The surface this binder covers on its target, a bacterial DUF1971 domain-containing protein, is made of several strands, the loops beside them and short helical stretches near the end of the chain. The binder is a 72-residue minibinder with three helices. Every structure and every verdict on binding here comes from computation, and none from experiment.

Target sequence: MNYQNEALPQGAVKAGSTPSMTEETVVPGILKKHLAPKGKFGYLVVEEGALQFVWEDDADNVLDADPEHPILIFPERYHHVSITGKVRFRVEFYDVGGIDIADSLSNEGERPGEDFL

Starting binder sequence: NAEEERRYKIYKKMMREFIDSIREAARENMTDKKARDKRLYILDKFEKKLNKLTISDKDMELMDKQLIGFFM

In silico complex, binder last:
Amino acid sequence: MNYQNEALPQGAVKAGSTPSMTEETVVPGILKKHLAPKGKFGYLVVEEGALQFVWEDDADNVLDADPEHPILIFPERYHHVSITGKVRFRVEFYDVGGIDIADSLSNEGERPGEDFL
Amino acid sequence: NAEEERRYKIYKKMMREFIDSIREAARENMTDKKARDKRLYILDKFEKKLNKLTISDKDMELMDKQLIGFFM
């Protein structure tokens, strides 16, 4: 087993969470290469079973996750989740101190969701 | 087909719960009113779009990519 040993940084503020997902209900975008935006940490929590997590820039180092071994997802780093069997999990996300989300949204203009709107 | 409609309903419920979680966190935790109001406005637009989505895997994939890219 290859577990990550990271903790949420001090001062992280919860900004939301996916609902619990399973191998049958998982949002497809999580299974494809993606990255968290600037200023947000993801925190992948396994509720039952297990899954794998892959950093695209360190793909030979596949990480395992289970109810005792969550994954801290750094902002701006490409990754994906791999599901290998029965699992129930969620992804929480956190704003990190000092980043003004309004400025991030106003100044970047290239956020994927903004074009949708 | 009935199976696609069921899967689509499950998807919309999940995405609504996702949007609601972000909205609740913004109201509870964001102290900058301008930033909070903008985030809430964006979430309202996502929800309206979600409510109008037709049964289509392409529409769900697009919504998924955009919502994930915006918040995750």

Each candidate is made by editing the best design so far and is then compared with it. Edited residues always belong to the binder.

Is the starting binder improved by M60Q, which replaces a third-helix methionine that has no steady contact with the target? It appears so: predicted binding is better, and the edit is carried forward. Q60 makes no steady contact either, though the binder's Q66 now rests against target G113. Any benefit is probably indirect.

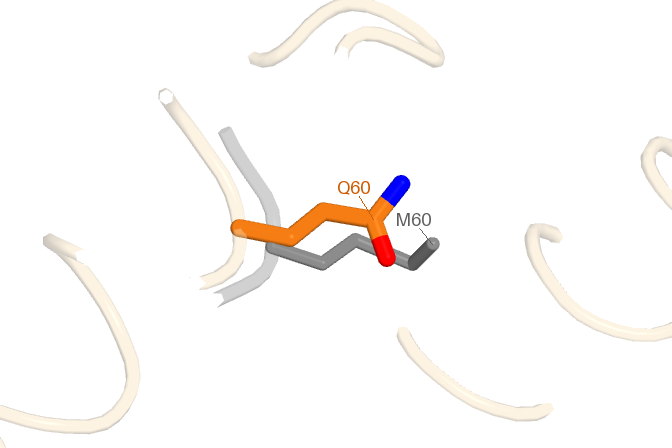
M60Q, with no target residue near enough to draw; close-ups show the old side chain in gray, the new one in orange and target residues in blue. In every panel, a dashed line is a polar contact in that particular model; the text counts only contacts that most of the models share.

Further along that helix, Q66 hydrogen-bonds to the backbone of target G113. Does Q66E give a stronger binder, a weaker one or no change? Essentially no change is predicted, so glutamine stays. The glutamate bonds to the backbone of target G113 and F116 and touches P112, but the binder's R39 and F70 both lose target E108. Gains and losses may cancel.

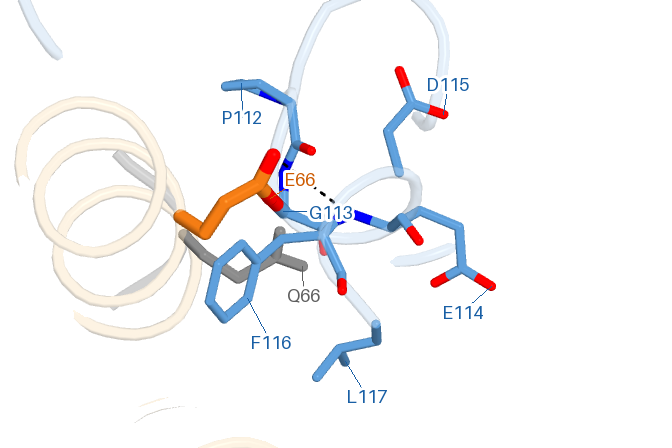
Q66E beside target residues P112 through L117.

R39, on the second helix, forms salt bridges with target D95 and E108, close to the target's positively charged K40. How does the R39K variant bind? More weakly, in the prediction. Lysine remains near K40 but makes neither bridge, and the binder's M72 loses a backbone hydrogen bond to target A36. Arginine's longer reach and broader charged tip may suit this arrangement better.

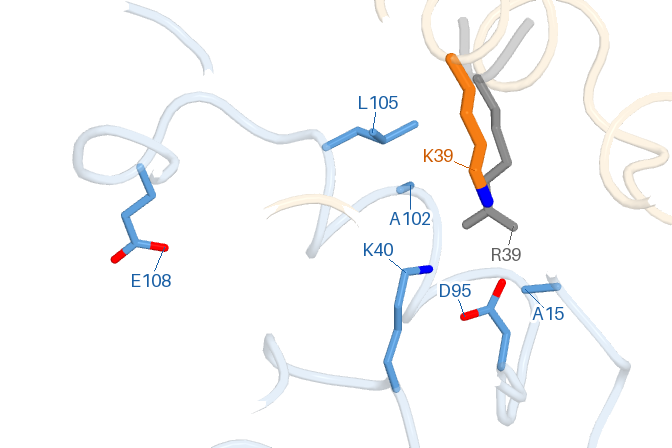
R39K with target K40, D95 and E108.

F18, on the first helix, lies against target T18 and F93, while R39 holds its salt bridges and F46, on the second helix, meets target L117. After F18D/R39P/F46S, how well does the binder bind? Probably far less well, and no reliable bound arrangement emerges. Two aromatic rings are gone and a proline interrupts a helix; any of these could be responsible.

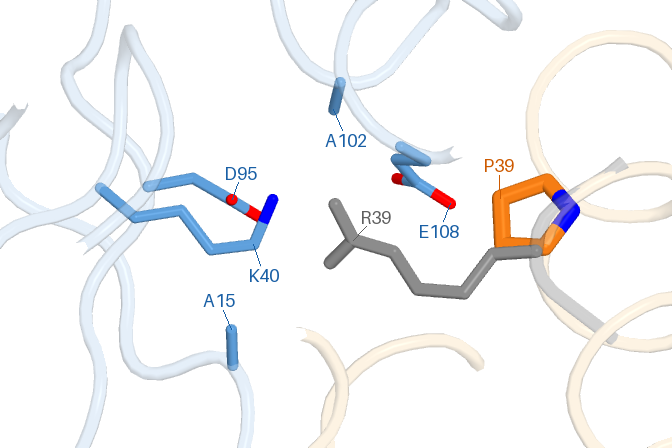
R39P near target K40, D95 and E108, with the variant laid onto the earlier design's pose.

R39M/K45R/M63E alters the salt-bridging arginine, a second-helix lysine that bonds to the backbone of target L117, and a third-helix methionine that touches target F116. Is its effect on affinity enhancing, neutral or detrimental? It is predicted to be strongly detrimental, leaving the binder's placement uncertain. Removing the charge at 39 and putting one beside the F116 ring are both plausible costs, but they cannot be separated.

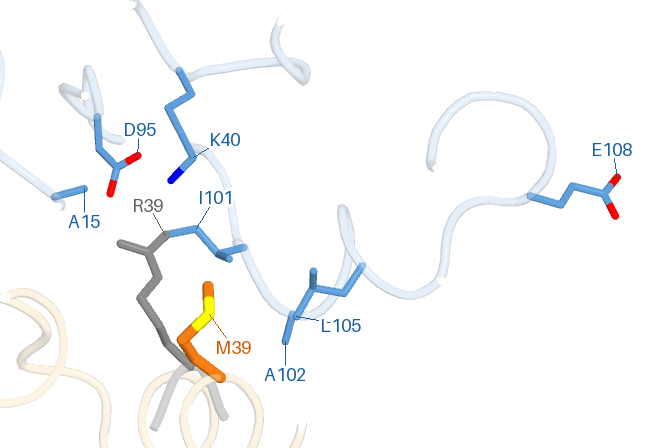
R39M with target K40, D95, I101 and E108.

On the first helix, E17 touches target P19 and A25 touches target A15, while L53, in a binder loop, has no steady partner. Is the binder improved by E17A/A25S/L53F? It appears not; predicted binding worsens. A17 and S25 keep the same partners, F53 finds none, and the binder's D64 gains a hydrogen bond to target G29. These contacts do not explain the decline.

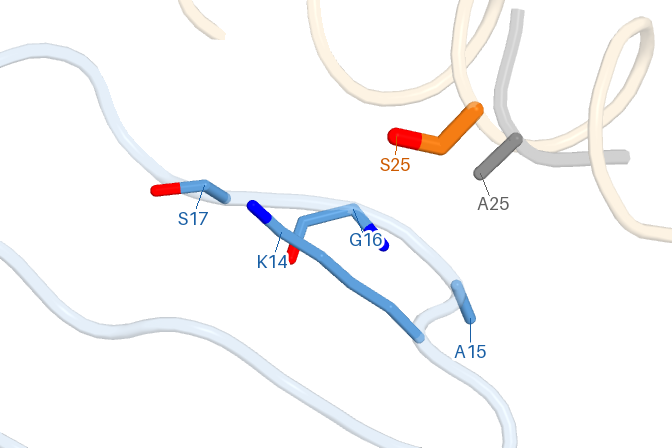
A25S beside target K14, A15, G16 and S17.

Does L53R, changing only that loop leucine, make binding stronger, weaker or no different? Weaker, by prediction. R53 also stays clear of the target, yet the interface shifts. The second helix gains contacts with target I101, A102 and L105, while the binder's links to target E108, R111 and G113 loosen. Leucine may help hold the binder's helices in position.

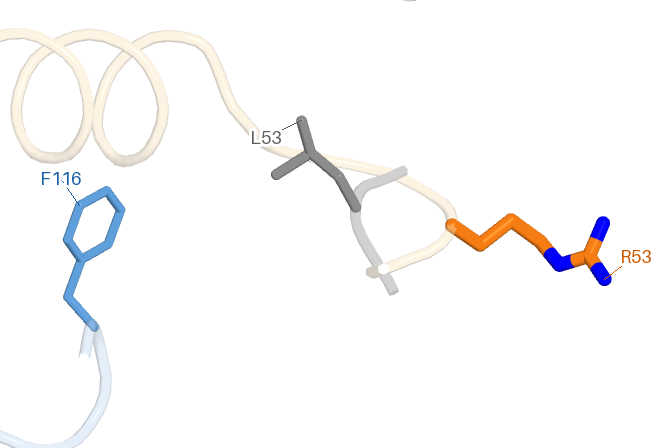
L53R with target F116.

I10, on the first helix, only grazes target T25; A35, on the second, has no steady contact; and R39 pairs with target D95 and E108. How does the I10R/A35Y/R39P variant bind? It is predicted to bind far more weakly, with no trustworthy placement. Proline is again a suspect, since it cannot donate a helical backbone hydrogen bond, but the two bulkier side chains could also matter.

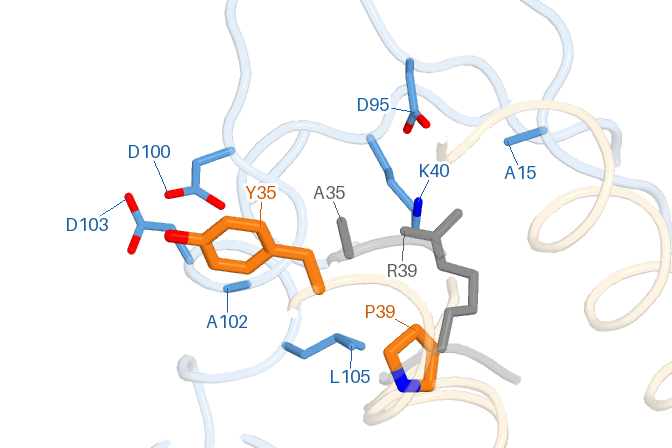
R39P and A35Y near target K40, D95, D100 and A102.

Q66 still sits against target G113 and bonds to its backbone. After Q66S, how well does the binder bind? Probably better than before, and this candidate becomes the best design so far. Serine keeps the hydrogen bond and adds contact with target F116. The binder's F70 and F71 reach target E114 and I101 respectively, although R39's bridge to target E108 is among the losses. A short polar side chain may let the helix settle closer.

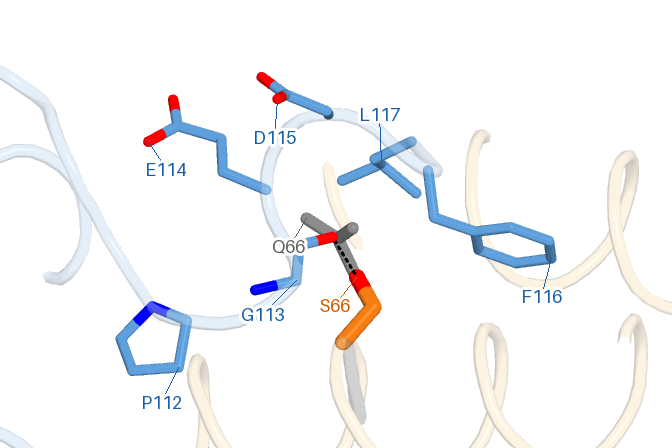
Q66S beside target P112 through L117.

D64, on the third helix, touches target V27. Is D64E enhancing, neutral or detrimental for affinity? Detrimental, according to the prediction. The longer glutamate keeps V27, reaches target P28 and bonds to the backbone of target G29. The contacts give no reason for the loss, a reminder that touching more need not mean fitting better.

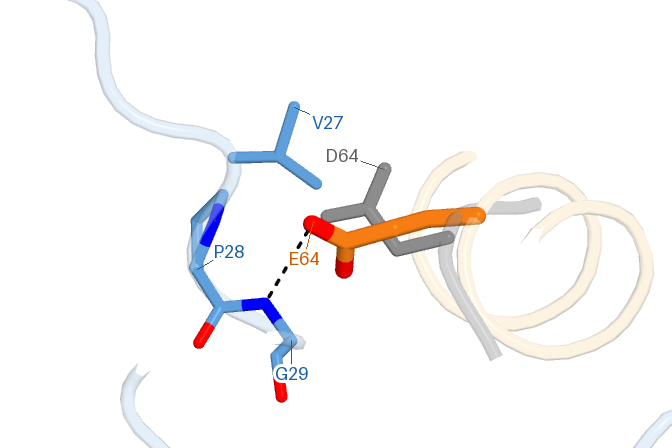
D64E with target V27, P28 and G29.

G69, also on the third helix, brushes target P37, R111 and P112. Is the binder improved by G69T? It appears not; predicted binding worsens sharply. Threonine only skims target P37, L105 and P112, and the binder's neighboring F70 loses target R111. A side chain that branches next to the backbone may crowd this spot or strain the helix.

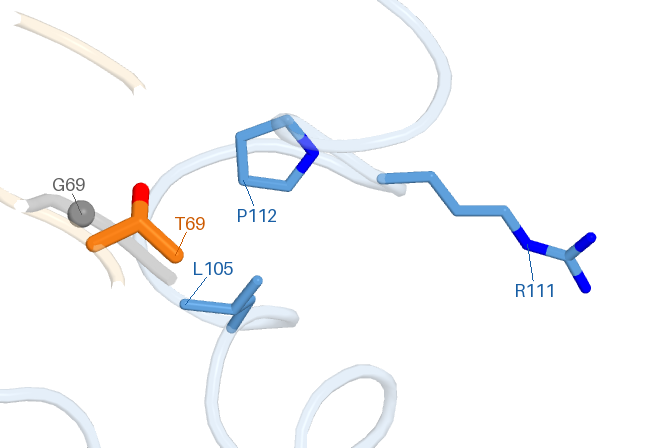
G69T among target L105, R111 and P112.

With S66 in place, R39 bridges to target D95 but no longer to E108. Does R39K now give a stronger binder, a weaker one or no change? A weaker one is predicted. This time lysine keeps the D95 bridge and also touches target I101, so broken salt bridges cannot be the whole reason that the edit fares poorly on its own.

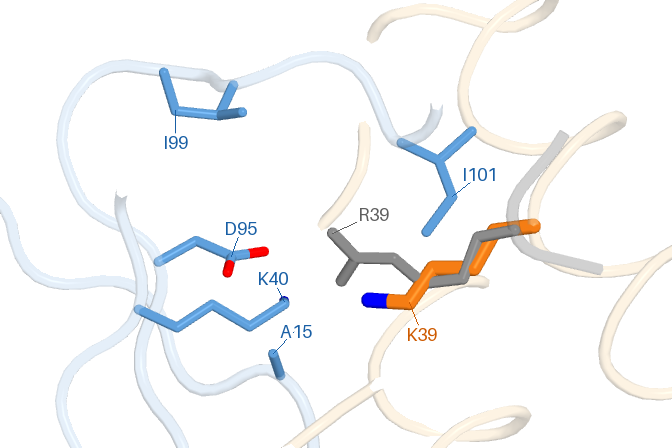
R39K with target K40, D95 and I101.

Y11, on the first helix, has no steady contact with the target. How does the Y11F variant bind? Much as the best design so far does, in the prediction, and tyrosine stays. F11 grazes target V27 and the binder's D64 gains a bond to target G29, but the tyrosine hydroxyl seems to matter little.

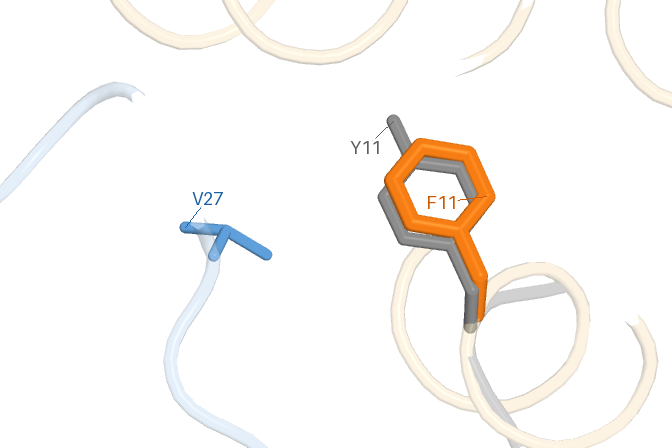
Y11F near target V27.

D32, in the loop between the first two helices, has no steady partner in the best design so far. After D32N, how well does the binder bind? Probably about as well as before, so the edit is not kept. Asparagine just brushes target D100. Removing a negative charge near that aspartate might relieve repulsion, but the two are probably too loosely associated for it to count.

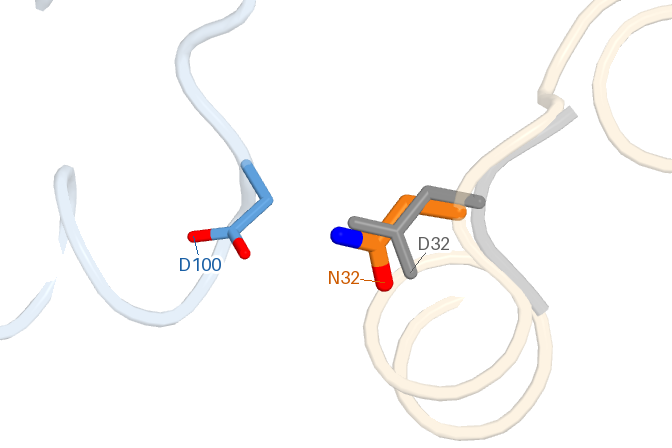
D32N near target D100.

R39 bridges to target D95, D64 touches target V27, and G69 skims target P37, R111 and P112. Is R39K/D64S/G69S enhancing, neutral or detrimental? Enhancing, by prediction, and all three edits are carried forward. K39 rests on target I101 without the bridge, S64 meets target P28, and the backbone of S69 hydrogen-bonds to target R111. The binder's F46 gains target F116, while its E61 loses a salt bridge to target K32 and its F71 leaves target F93. Since R39K alone was unfavorable, the small serines may compensate for it or change its setting, but no single edit can take the credit.

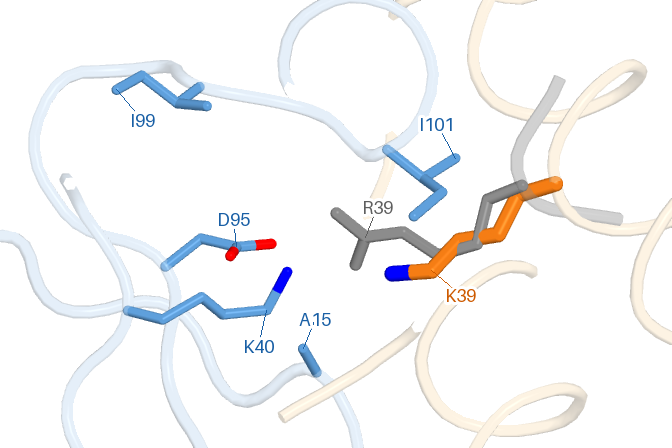
R39K with target A15, K40, D95, I99 and I101.

On the third helix, D59 grazes target F116, S66 bonds to target G113 and touches F116, and F71 lies against target I101. Is the binder improved by D59Q/S66W/F71Y? It appears not; predicted binding is far worse. Q59 has no steady contact, W66 lacks the hydrogen bond, and Y71 moves to target K40 and F93. The binder's I22 loses target F93, and its K45 and F70 lose target L117. Tryptophan's bulk may displace the helix, though that edit is not tested alone.

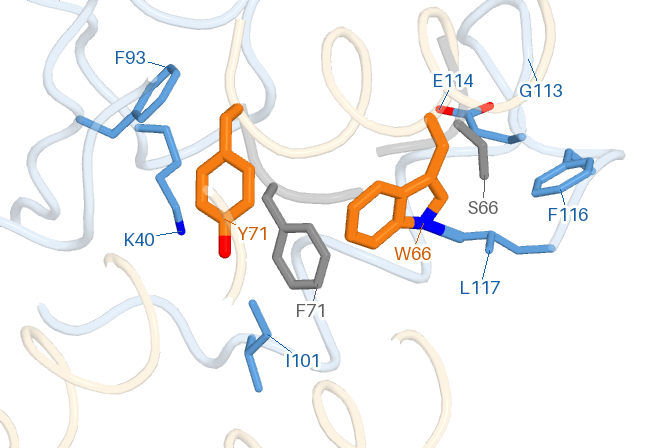
S66W and F71Y with target K40, F93, I101, G113 and F116.

I22, on the first helix, sits against the ring of target F93. Does I22T make binding stronger, weaker or no different? Much weaker, in the prediction. Threonine loses F93 and only brushes target A15, G16 and S17. Despite some new contacts elsewhere, the binder's F18 loses target P19 and its F46 loses target F116. A shorter, more polar side chain probably leaves this hydrophobic patch poorly filled.

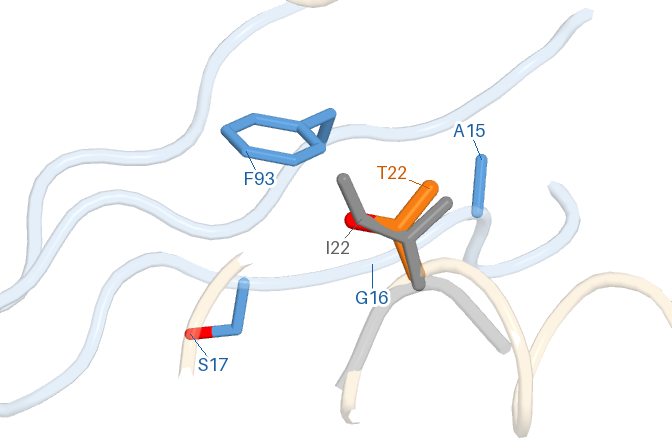
I22T with target A15, G16, S17 and F93.

K38, on the second helix, touches target A102. How does the K38W variant bind? It is predicted to bind about as well as the best design so far, and lysine stays. The large ring only skims target A102 and L105, apparently finding no pocket to fill.

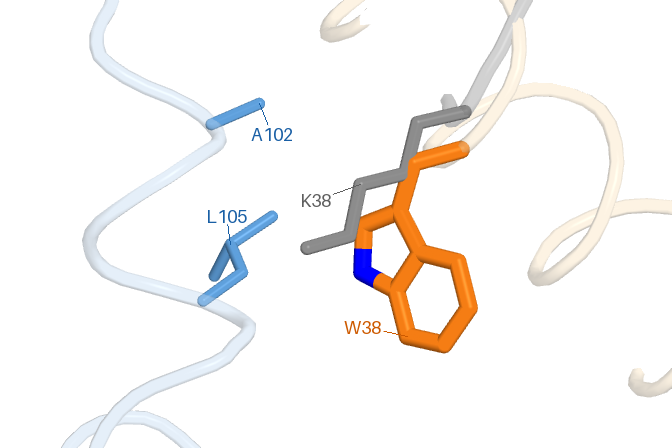
K38W near target A102 and L105.

The best design overall carries M60Q/Q66S/R39K/D64S/G69S. Its modelled interface is confident, and it is predicted to bind far better than the starting binder.

Final binder sequence: NAEEERRYKIYKKMMREFIDSIREAARENMTDKKARDKKLYILDKFEKKLNKLTISDKDQELMSKSLISFFM

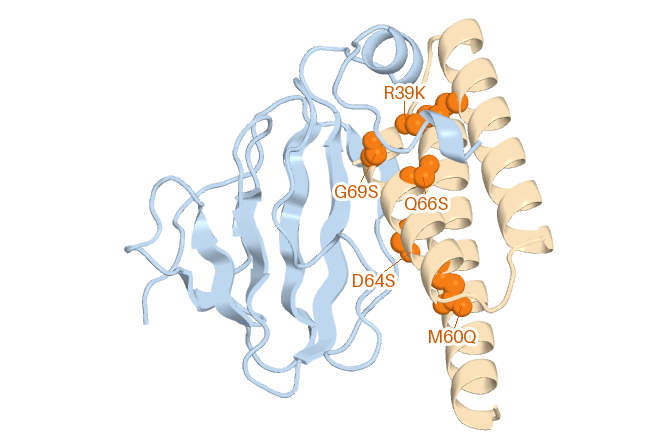
The final complex, with the target in pale blue, the binder in pale orange and the side chains that differ from the start as orange spheres.

The predictions favor hydrophobic cover for two areas of this target. Around target F93 and P19, the binder supplies M14, F18, I22 and M72, with isoleucine at 22 the best-supported need. Along target I101, L105, F116 and L117, it supplies I42, F46, L62, M63, F70 and F71. Hydrogen bonds from the binder's S21, N29 and K49 to the target backbone border these areas, though most of these roles are read from the model without a separate test.

Where the third helix meets the target's loops, the predictions favor small polar side chains: serine at binder position 66, bonding to target G113, and serines at 64 and 69 as part of a combination. Position 39, near target D95 and I101, does best with a long positive side chain, arginine unless lysine comes with those two serines. Glutamine at 60 and leucine at 53 are favored without steady target contact. The edits to avoid are threonine at 22 or 69, glutamate at 64 and arginine at 53 and, less certainly because they came with other changes, proline at 39 and tryptophan at 66.